Nanobody variants against a Cloacibacillus chagasin domain protein

The surface covered by this nanobody was a stretch of beta strands and neighboring loops, with aromatic, aliphatic and charged side chains. It belonged to the target, a proteinase inhibitor I42 chagasin domain-containing protein from Cloacibacillus. All structures and binding changes here were computed, not measured.

Target sequence: MYRFIVALCALTLLFSAGRAQAERRHAMVMPFPVTEATDIRYLEAETFLNDDFEISLAANPSTGYTWIDYDGLPTAISFVSRTYDPPAAAMPGAEGRERLRYHANATGHNHIILKYARPWEGKPAAYAVCCVYVKLPSQL

Starting nanobody: EVQLVESGGGLVQPGRSLTLSCAASGFTYNMLGYGWYRQAPGKQRELVAAIFHESTIYADSVKGRFTISRDNAKNSIYLQMNSLRPEDTALYYCAAIGLASPGAYWGQGTQVTVSS

Predicted starting complex, target first:
Amino acid sequence: MYRFIVALCALTLLFSAGRAQAERRHAMVMPFPVTEATDIRYLEAETFLNDDFEISLAANPSTGYTWIDYDGLPTAISFVSRTYDPPAAAMPGAEGRERLRYHANATGHNHIILKYARPWEGKPAAYAVCCVYVKLPSQL
Amino acid sequence: EVQLVESGGGLVQPGRSLTLSCAASGFTYNMLGYGWYRQAPGKQRELVAAIFHESTIYADSVKGRFTISRDNAKNSIYLQMNSLRPEDTALYYCAAIGLASPGAYWGQGTQVTVSS
């Protein structure tokens, strides 16, 4: 960890709850179903008021599928951007990571619900439910 | 040991309503939500509705017609099915949804048949 960046990470107080650093994400279940049993992935994130955070989900955009908003964001959360990181190994059908960046406008608990679908069809192959806890930063 | 027992299925005419119930017991701390799934003959099991605290997901085919709810005091999950159609005919399963994959916990199912 770069020590001079630790001043931005006065958020180290958040590590005590088993949470990642402010810029980290919880380990995530893969979004493609191993079985058709649930087709739902649950994720958790913690962030601070007025910070950005990211949700990282496995994706294969060559299939036309992408993670899109299910039914609107809560007003406490704004969408910022989407990027895709391709897989490290160039294998047929290999998944990369789709990173969805959000901004936290208000404290509290919120859900971000996403569907893995083709935008023109809207028929989802999977869902993701992310519970986001937005906290006040530690202050002097 | 988690157990899920569905009830309330039956034969109904198109356009009518039906309420499914799911009694959950053996609660575990890592259960995050509940869902209703259905499987028609010769088809794969599909999500109908899910509930996570106060958030809900509905399949597009049932949105506006079906409502999922939970009663924590009774450890029960409900599916209100309105405006039933023949294509809603299926075996309906209650599921408890947790972090462990592929390990949804399932009931035995309750049959819903929509036919004139």
């Amino acid at each position: 960890m770069y020590r001079f960046i630790v001043a931005l990470c006065a958020l180290t107080l958040l590590f005590s709850a088993g949470r990642a650093q402010a810029e980290r994400r919880h380990a995530m279940v893969m979004p493609f179903p191993v079985t058709e049993a649930t087709d739902i992935r649950y994720l958790e994130a913690e962030t601070f008021l007025n910070d950005d955070f990211e949700i990282s989900l496995a994706a294969n955009p060559s299939t036309g599928y992408t993670w899109i908003d299910y039914d609107g964001l809560p007003t406490a959360i704004s969408f910022v951007s989407r990027t895709y990181d391709p897989p490290a190994a160039a294998m047929p059908g290999a998944e990369g990571r789709e990173r969805l960046r959000y901004h936290a406008n208000a404290t509290g608990h919120n859900h971000i619900i996403l569907k893995y679908a083709r935008p023109w069809e809207g028929k989802p192959a999977a869902y993701a439910v992310c519970c986001v806890y937005v906290k006040l930063p530690s202050q002097l | 040991e988690v157990q899920l027992v569905e009830s309330g299925g039956g034969l109904v005419q198109p356009g009518r309503s039906l309420t499914l119930s799911c009694a959950a017991s053996g609660f575990t701390y890592n259960m995050l939500g509940y869902g209703w799934y259905r499987q028609a003959p010769g088809k794969q099991r599909e999500l109908v509705a899910a509930i996570f605290h106060e958030s809900t997901i509905y399949a597009d085919s049932v949105k506006g017609r079906f409502t999922i709810s939970r009663d924590n005091a009774k450890n029960s999950i409900y599916l209100q099915m309105n405006s039933l159609r023949p294509e809603d005919t299926a075996l309906y399963y209650c599921a408890a949804i947790g972090l462990a994959s592929p390990g949804a916990y399932w009931g035995q199912g309750t049959q819903v048949t929509v036919s004139s």

Numbering is sequential along each chain and follows no antibody scheme. In the starting binder's CDR2 loop, Phe52 lay against target Ile40 and Val129, Ser55 touched and hydrogen-bonded to target His111, and Ile57 nestled among target Tyr70, Ile113 and Tyr127. Target Tyr70 also met binder Lys63 and the backbone of binder Tyr58. Leu32 in CDR1 rested on target Tyr42. In the framework, Tyr37 met target Ala37, and Leu47 met target Ile40 and Tyr127. Each design was built from and compared with the baseline, meaning the best design up to that point.

The first design changed phenylalanine 52 to tryptophan, which amounted to a large predicted downgrade to binding. The phenyl ring had sat against target Ile40 and Val129, whereas the variant could not be placed reliably. Tryptophan is also hydrophobic, so its larger double ring may simply not have fitted.

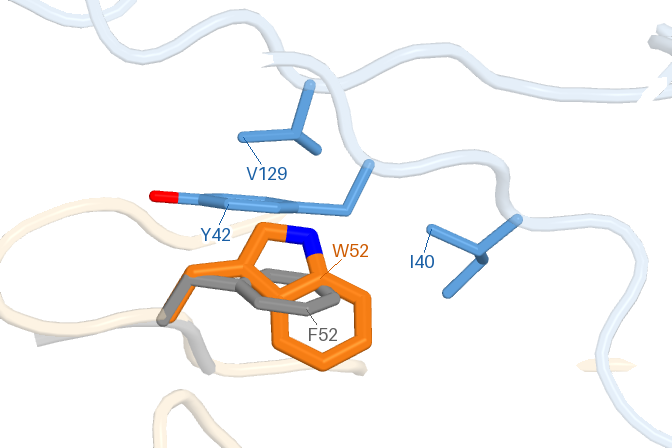
Phenylalanine 52 (gray) to tryptophan (orange), overlaid on the earlier pose, with target Ile40, Tyr42 and Val129 in blue. Throughout, dashed lines are the polar contacts of just the one model drawn; the text counts only contacts that most of the models share.

With serine 101 changed to threonine, the binder was predicted to bind about as strongly as the baseline. Neither small hydroxyl side chain kept a steady contact from this CDR3 position. The pose moved and binder Tyr37 left target Ala37, at no evident net cost. Serine was retained.

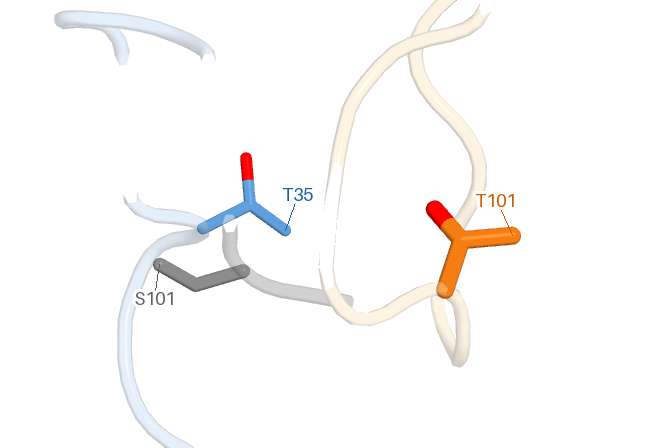
Serine 101 to threonine, with the old binder overlaid on the new pose and target Thr35 shown.

For leucine 99 to methionine, also in CDR3, the computed effect on binding was essentially null. Leucine had only grazed target Val29, while the longer, flexible methionine lay against target Phe32. The binder shifted and its Tyr37 lost target Ala37, so one contact may have offset the other. The edit was not kept.

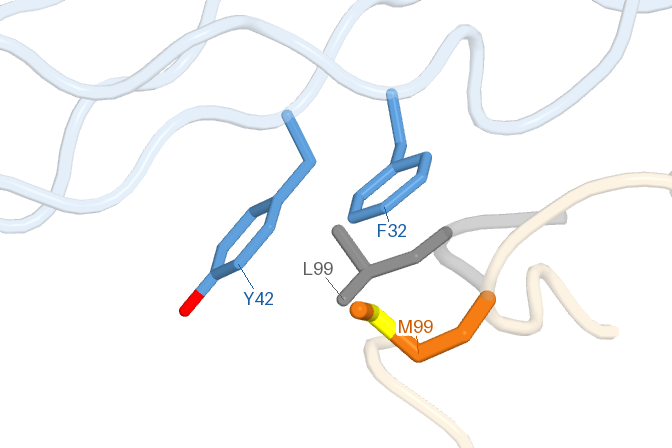
Leucine 99 to methionine, with target Phe32 and Tyr42.

When phenylalanine 52 became asparagine, the modelled interaction suffered badly, and no dependable pose emerged. A short polar amide is a poor partner for the hydrocarbon side chains of target Ile40 and Val129, so the loss of the ring's hydrophobic packing was a likely cause.

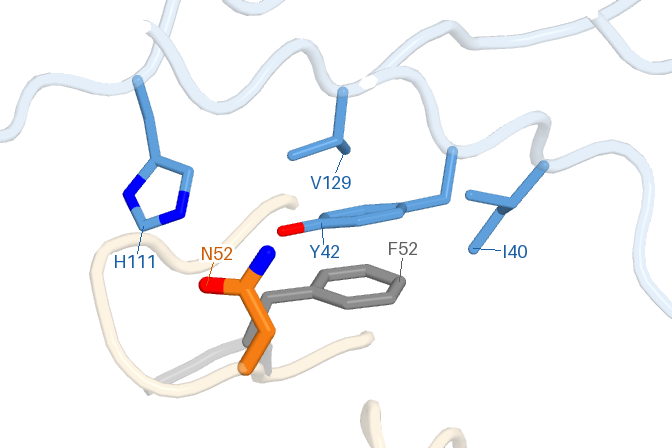
Phenylalanine 52 to asparagine, overlaid on the earlier pose, with target Ile40, Tyr42, His111 and Val129.

Serine 55 to glycine left the binder's predicted hold far looser than the baseline's, and its position uncertain. Glycine has no side chain to replace serine's packing and hydrogen bond with target His111. It also gives the backbone more freedom, which may have unsettled CDR2.

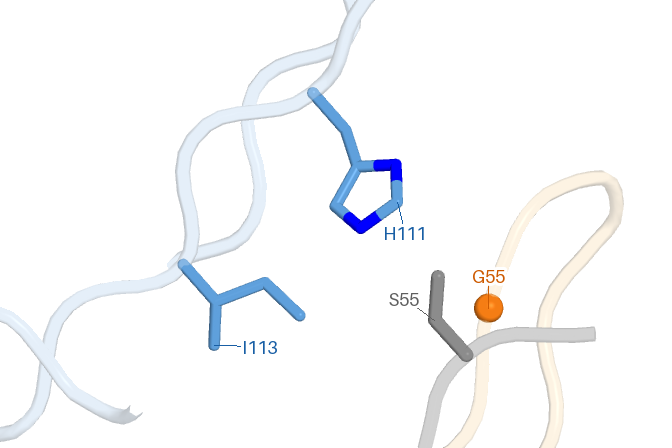
Serine 55 to glycine, with target His111 and Ile113.

Leucine 99 to aspartate came out as a steep downgrade in computed binding. Leucine's faint contact with target Val29 did not explain so large a loss, and the variant had no trustworthy pose to inspect. Since methionine had been tolerated, one possibility was the cost of stripping water from a charged group near the interface.

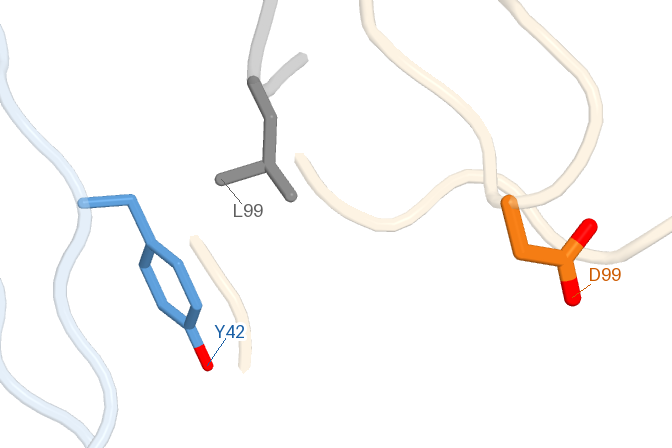
Leucine 99 to aspartate, overlaid on the earlier pose, with target Tyr42.

A design changing isoleucine 57 to arginine was predicted to bind far more weakly than the baseline. Isoleucine had fitted among target Tyr70, Ile113 and Tyr127, and without it the binder found no convincing placement. That largely hydrophobic cluster probably could not accommodate arginine's length and charge. The starting design remained the baseline.

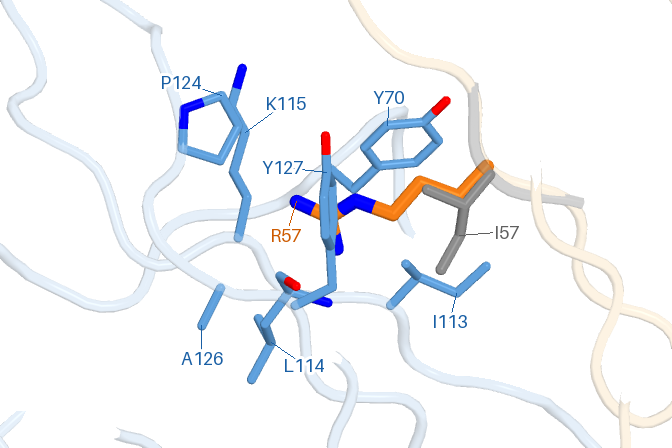
Isoleucine 57 to arginine, overlaid on the earlier pose, with target residues including Tyr70, Ile113, Lys115 and Tyr127.

The next design paired tyrosine 58 to asparagine with glycine 103 to valine, and the predicted effect was favorable. Position 58 in CDR2 kept its hydrogen bond to target Tyr70, which ran through the binder's backbone. Position 103 in CDR3 had no steady contact before or after.

The differences appeared in the framework as the pose shifted. Binder Arg45 settled against target Ala37 and formed a backbone-to-backbone hydrogen bond with target Thr38. Binder Leu47 gave up target Ile40, but its backbone also bonded to Thr38. The benefit thus seemed indirect, and neither edit could be credited alone. Both entered the new baseline.

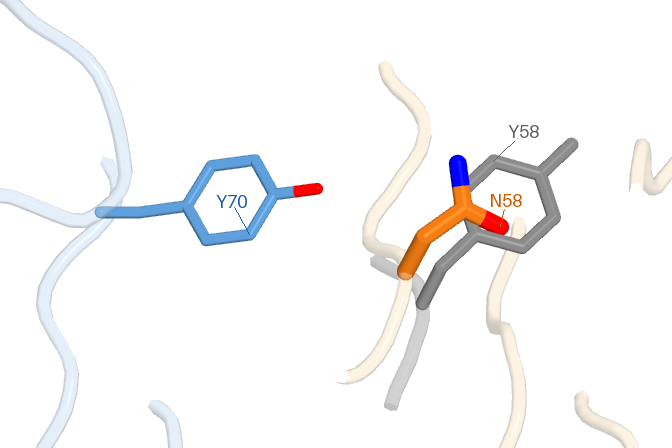
Tyrosine 58 to asparagine, with target Tyr70.

With asparagine 58 changed to serine and proline 102 to leucine, the modelled interaction suffered greatly. In the baseline, Pro102 in CDR3 leaned on target Arg41 and the backbone of Asn58 bonded to target Tyr70. The variant had no reliable pose. Serine could in principle make the same bond, and leucine lacks proline's rigid ring, but this design could not separate their effects. Neither was kept.

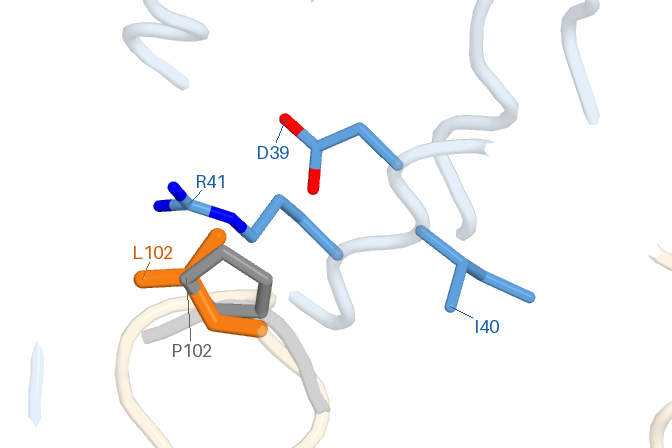
Proline 102 to leucine, overlaid on the earlier pose, with target Asp39, Ile40 and Arg41.

Phenylalanine 52 to leucine left the predicted hold much looser. The baseline's ring spanned target Ile40, Tyr42 and Val129, and leucine no longer reached Val129. Binder Leu47 regained target Ile40, but binder Tyr37 and Arg45 lost target Ala37, and Arg45 lost its backbone bond to target Thr38. Together with tryptophan and asparagine, this suggested that the site needed phenylalanine's size and flat shape as well as its hydrophobicity.

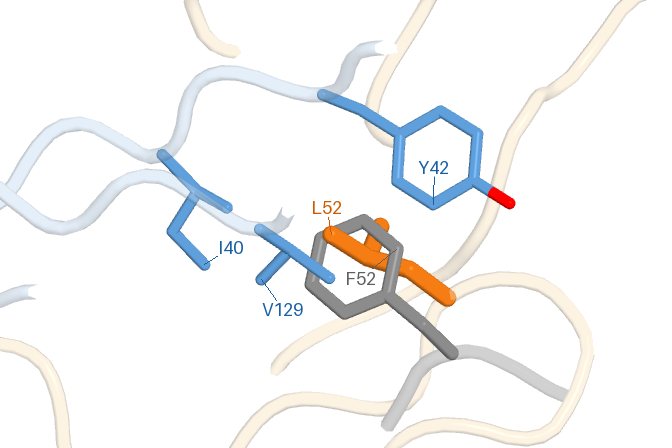
Phenylalanine 52 to leucine, with target Ile40, Tyr42 and Val129.

Serine 101 to tryptophan was a downgrade to predicted binding and was dropped. Both residues merely brushed target Arg41, so the contacts offered no explanation. Tryptophan can stack on arginine, but here it added bulk without gaining any such packing.

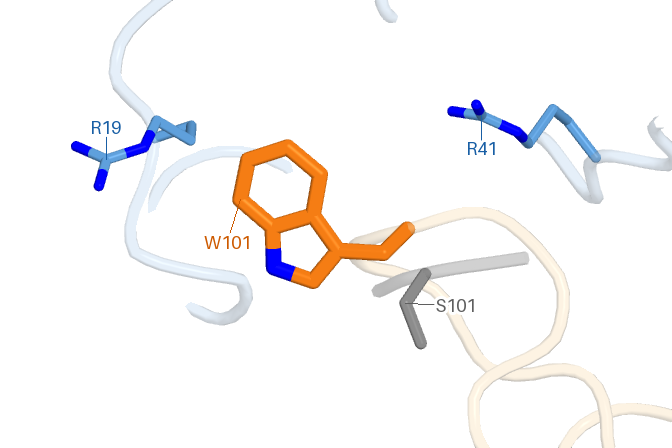
Serine 101 to tryptophan, with target Arg19 and Arg41.

With serine 55 changed to valine, the binder was predicted to bind more strongly than the baseline. Valine gave up the hydrogen bond to target His111 but still lay against that residue, and it reached target Ile113. Nearby, binder Ile57 gained target Val129. Read alongside the glycine design, this suggested that filling the space mattered more than the hydrogen bond. Val55 joined the baseline.

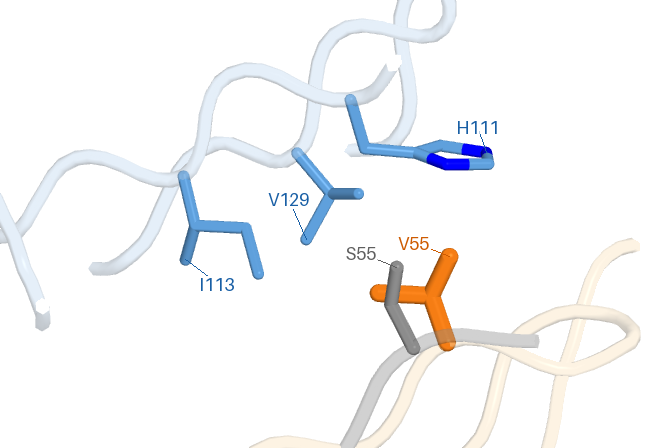
Serine 55 to valine, with target His111, Ile113 and Val129.

For histidine 53 to asparagine, the computed effect on binding was close to null. Either polar side chain only skimmed target Tyr42, so this CDR2 position apparently contributed little, despite adjoining binder Phe52. Histidine stayed.

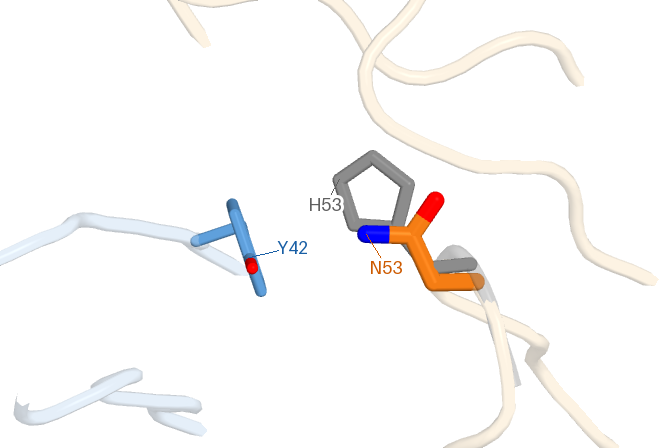
Histidine 53 to asparagine, with target Tyr42.

When leucine 32 became isoleucine, the modelled interaction benefited. Both isomers rested on target Tyr42, and the new contacts came from CDR3. Binder Leu99 now lay against target Tyr42 and Glu44, while binder Ala100 formed a backbone-to-backbone hydrogen bond with Tyr42. Moving the side chain's branch point closer to the CDR1 backbone may have let the neighboring loop settle onto the target strand. Ile32 was carried forward.

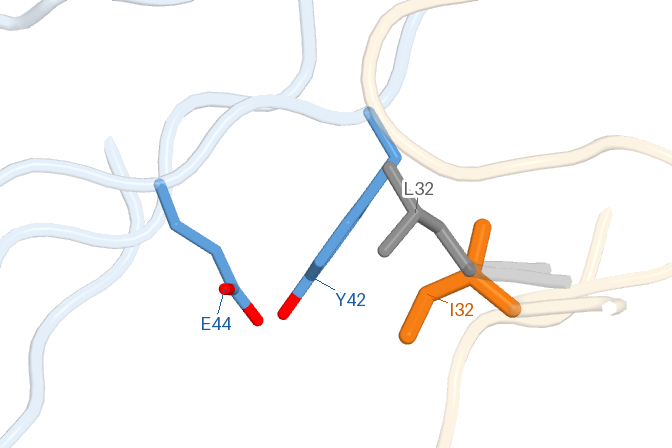
Leucine 32 to isoleucine, with target Tyr42 and Glu44.

Proline 102 to asparagine left the predicted hold far looser. Proline had pressed against target Arg41, whereas asparagine only grazed target Thr38. Binder Ser101 took over the packing on Arg41 and bonded to the backbone of target Tyr42, and binder Lys63 gained a salt bridge to target Asp71. However, binder Leu99 lost target Tyr42 and Glu44, and binder Ala100 lost its backbone bond. Proline had probably held CDR3 in a shape worth more than the replacement contacts, and it was retained.

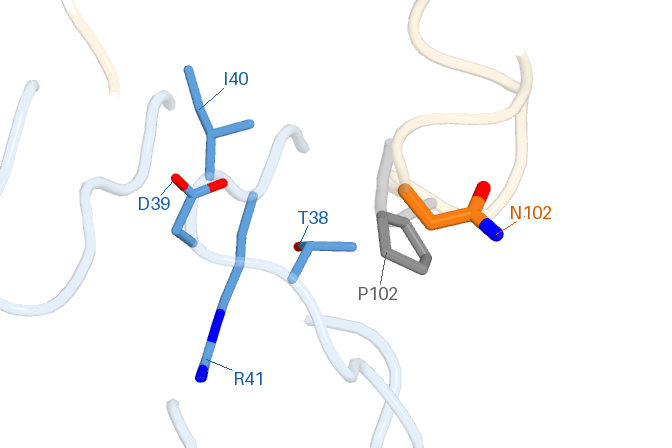
Proline 102 to asparagine, with target Thr38, Asp39, Ile40 and Arg41.

Glutamate 54 to asparagine was a roughly neutral edit for predicted binding. Neither residue steadily engaged the target from this CDR2 position, which likely explained why removing the charge mattered little. The baseline was unchanged.

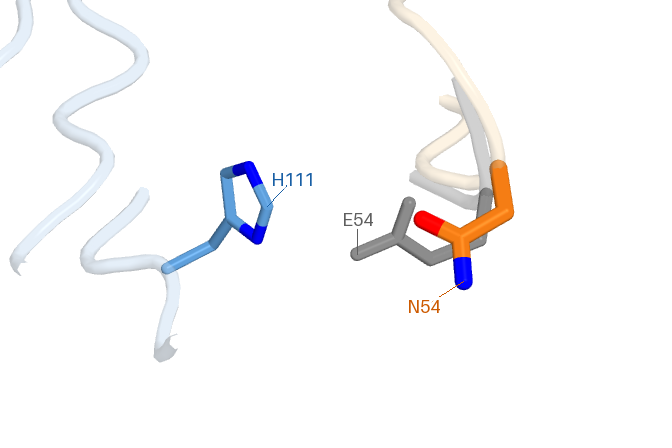
Glutamate 54 to asparagine, with target His111.

The best design overall carried leucine 32 to isoleucine, serine 55 to valine, tyrosine 58 to asparagine and glycine 103 to valine. It was predicted to bind far better than the start, and its interface was modelled with confidence.

Final nanobody: EVQLVESGGGLVQPGRSLTLSCAASGFTYNMIGYGWYRQAPGKQRELVAAIFHEVTINADSVKGRFTISRDNAKNSIYLQMNSLRPEDTALYYCAAIGLASPVAYWGQGTQVTVSS

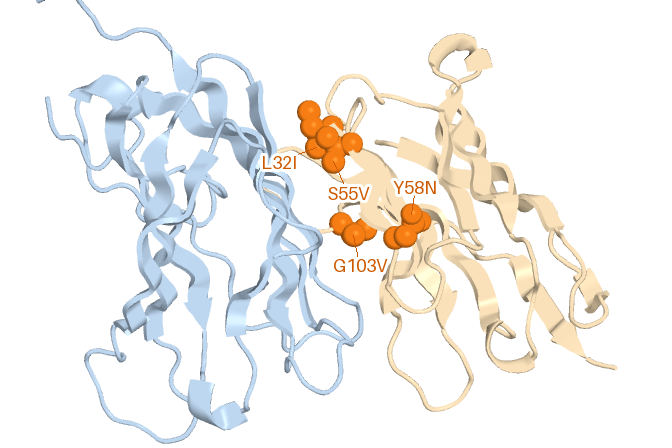
The whole final complex, with the target in pale blue, the binder in pale orange and the side chains that differ from the start as orange spheres.

Against this target, the predictions favored a closely fitted hydrophobic CDR2. That meant phenylalanine at 52 over target Ile40, Tyr42 and Val129, a small branched valine at 55 against target His111, and isoleucine at 57 among target Tyr70, Ile113, Tyr127 and Val129. They also favored isoleucine at 32 on target Tyr42, and a CDR3 lying along the same strand, with a nonpolar residue at 99, a backbone bond from Ala100, and proline at 102 on target Arg41. Asn58 and Val103 were supported only as a pair.

The framework completed the modelled interface. Binder Tyr37, Gln44, Arg45, Leu47 and Trp106 engaged the target loop from Thr35 to Thr38, and salt bridges joined binder Glu46 to target Lys123 and binder Asp60 to target Lys115, although no edit tested those residues directly.

Binder positions 53 and 54 tolerated asparagine, and 101 tolerated threonine. The predictions argued against a larger, smaller or polar residue at 52, glycine at 55, arginine at 57, aspartate at 99, tryptophan's bulk at 101, and giving up the proline at 102.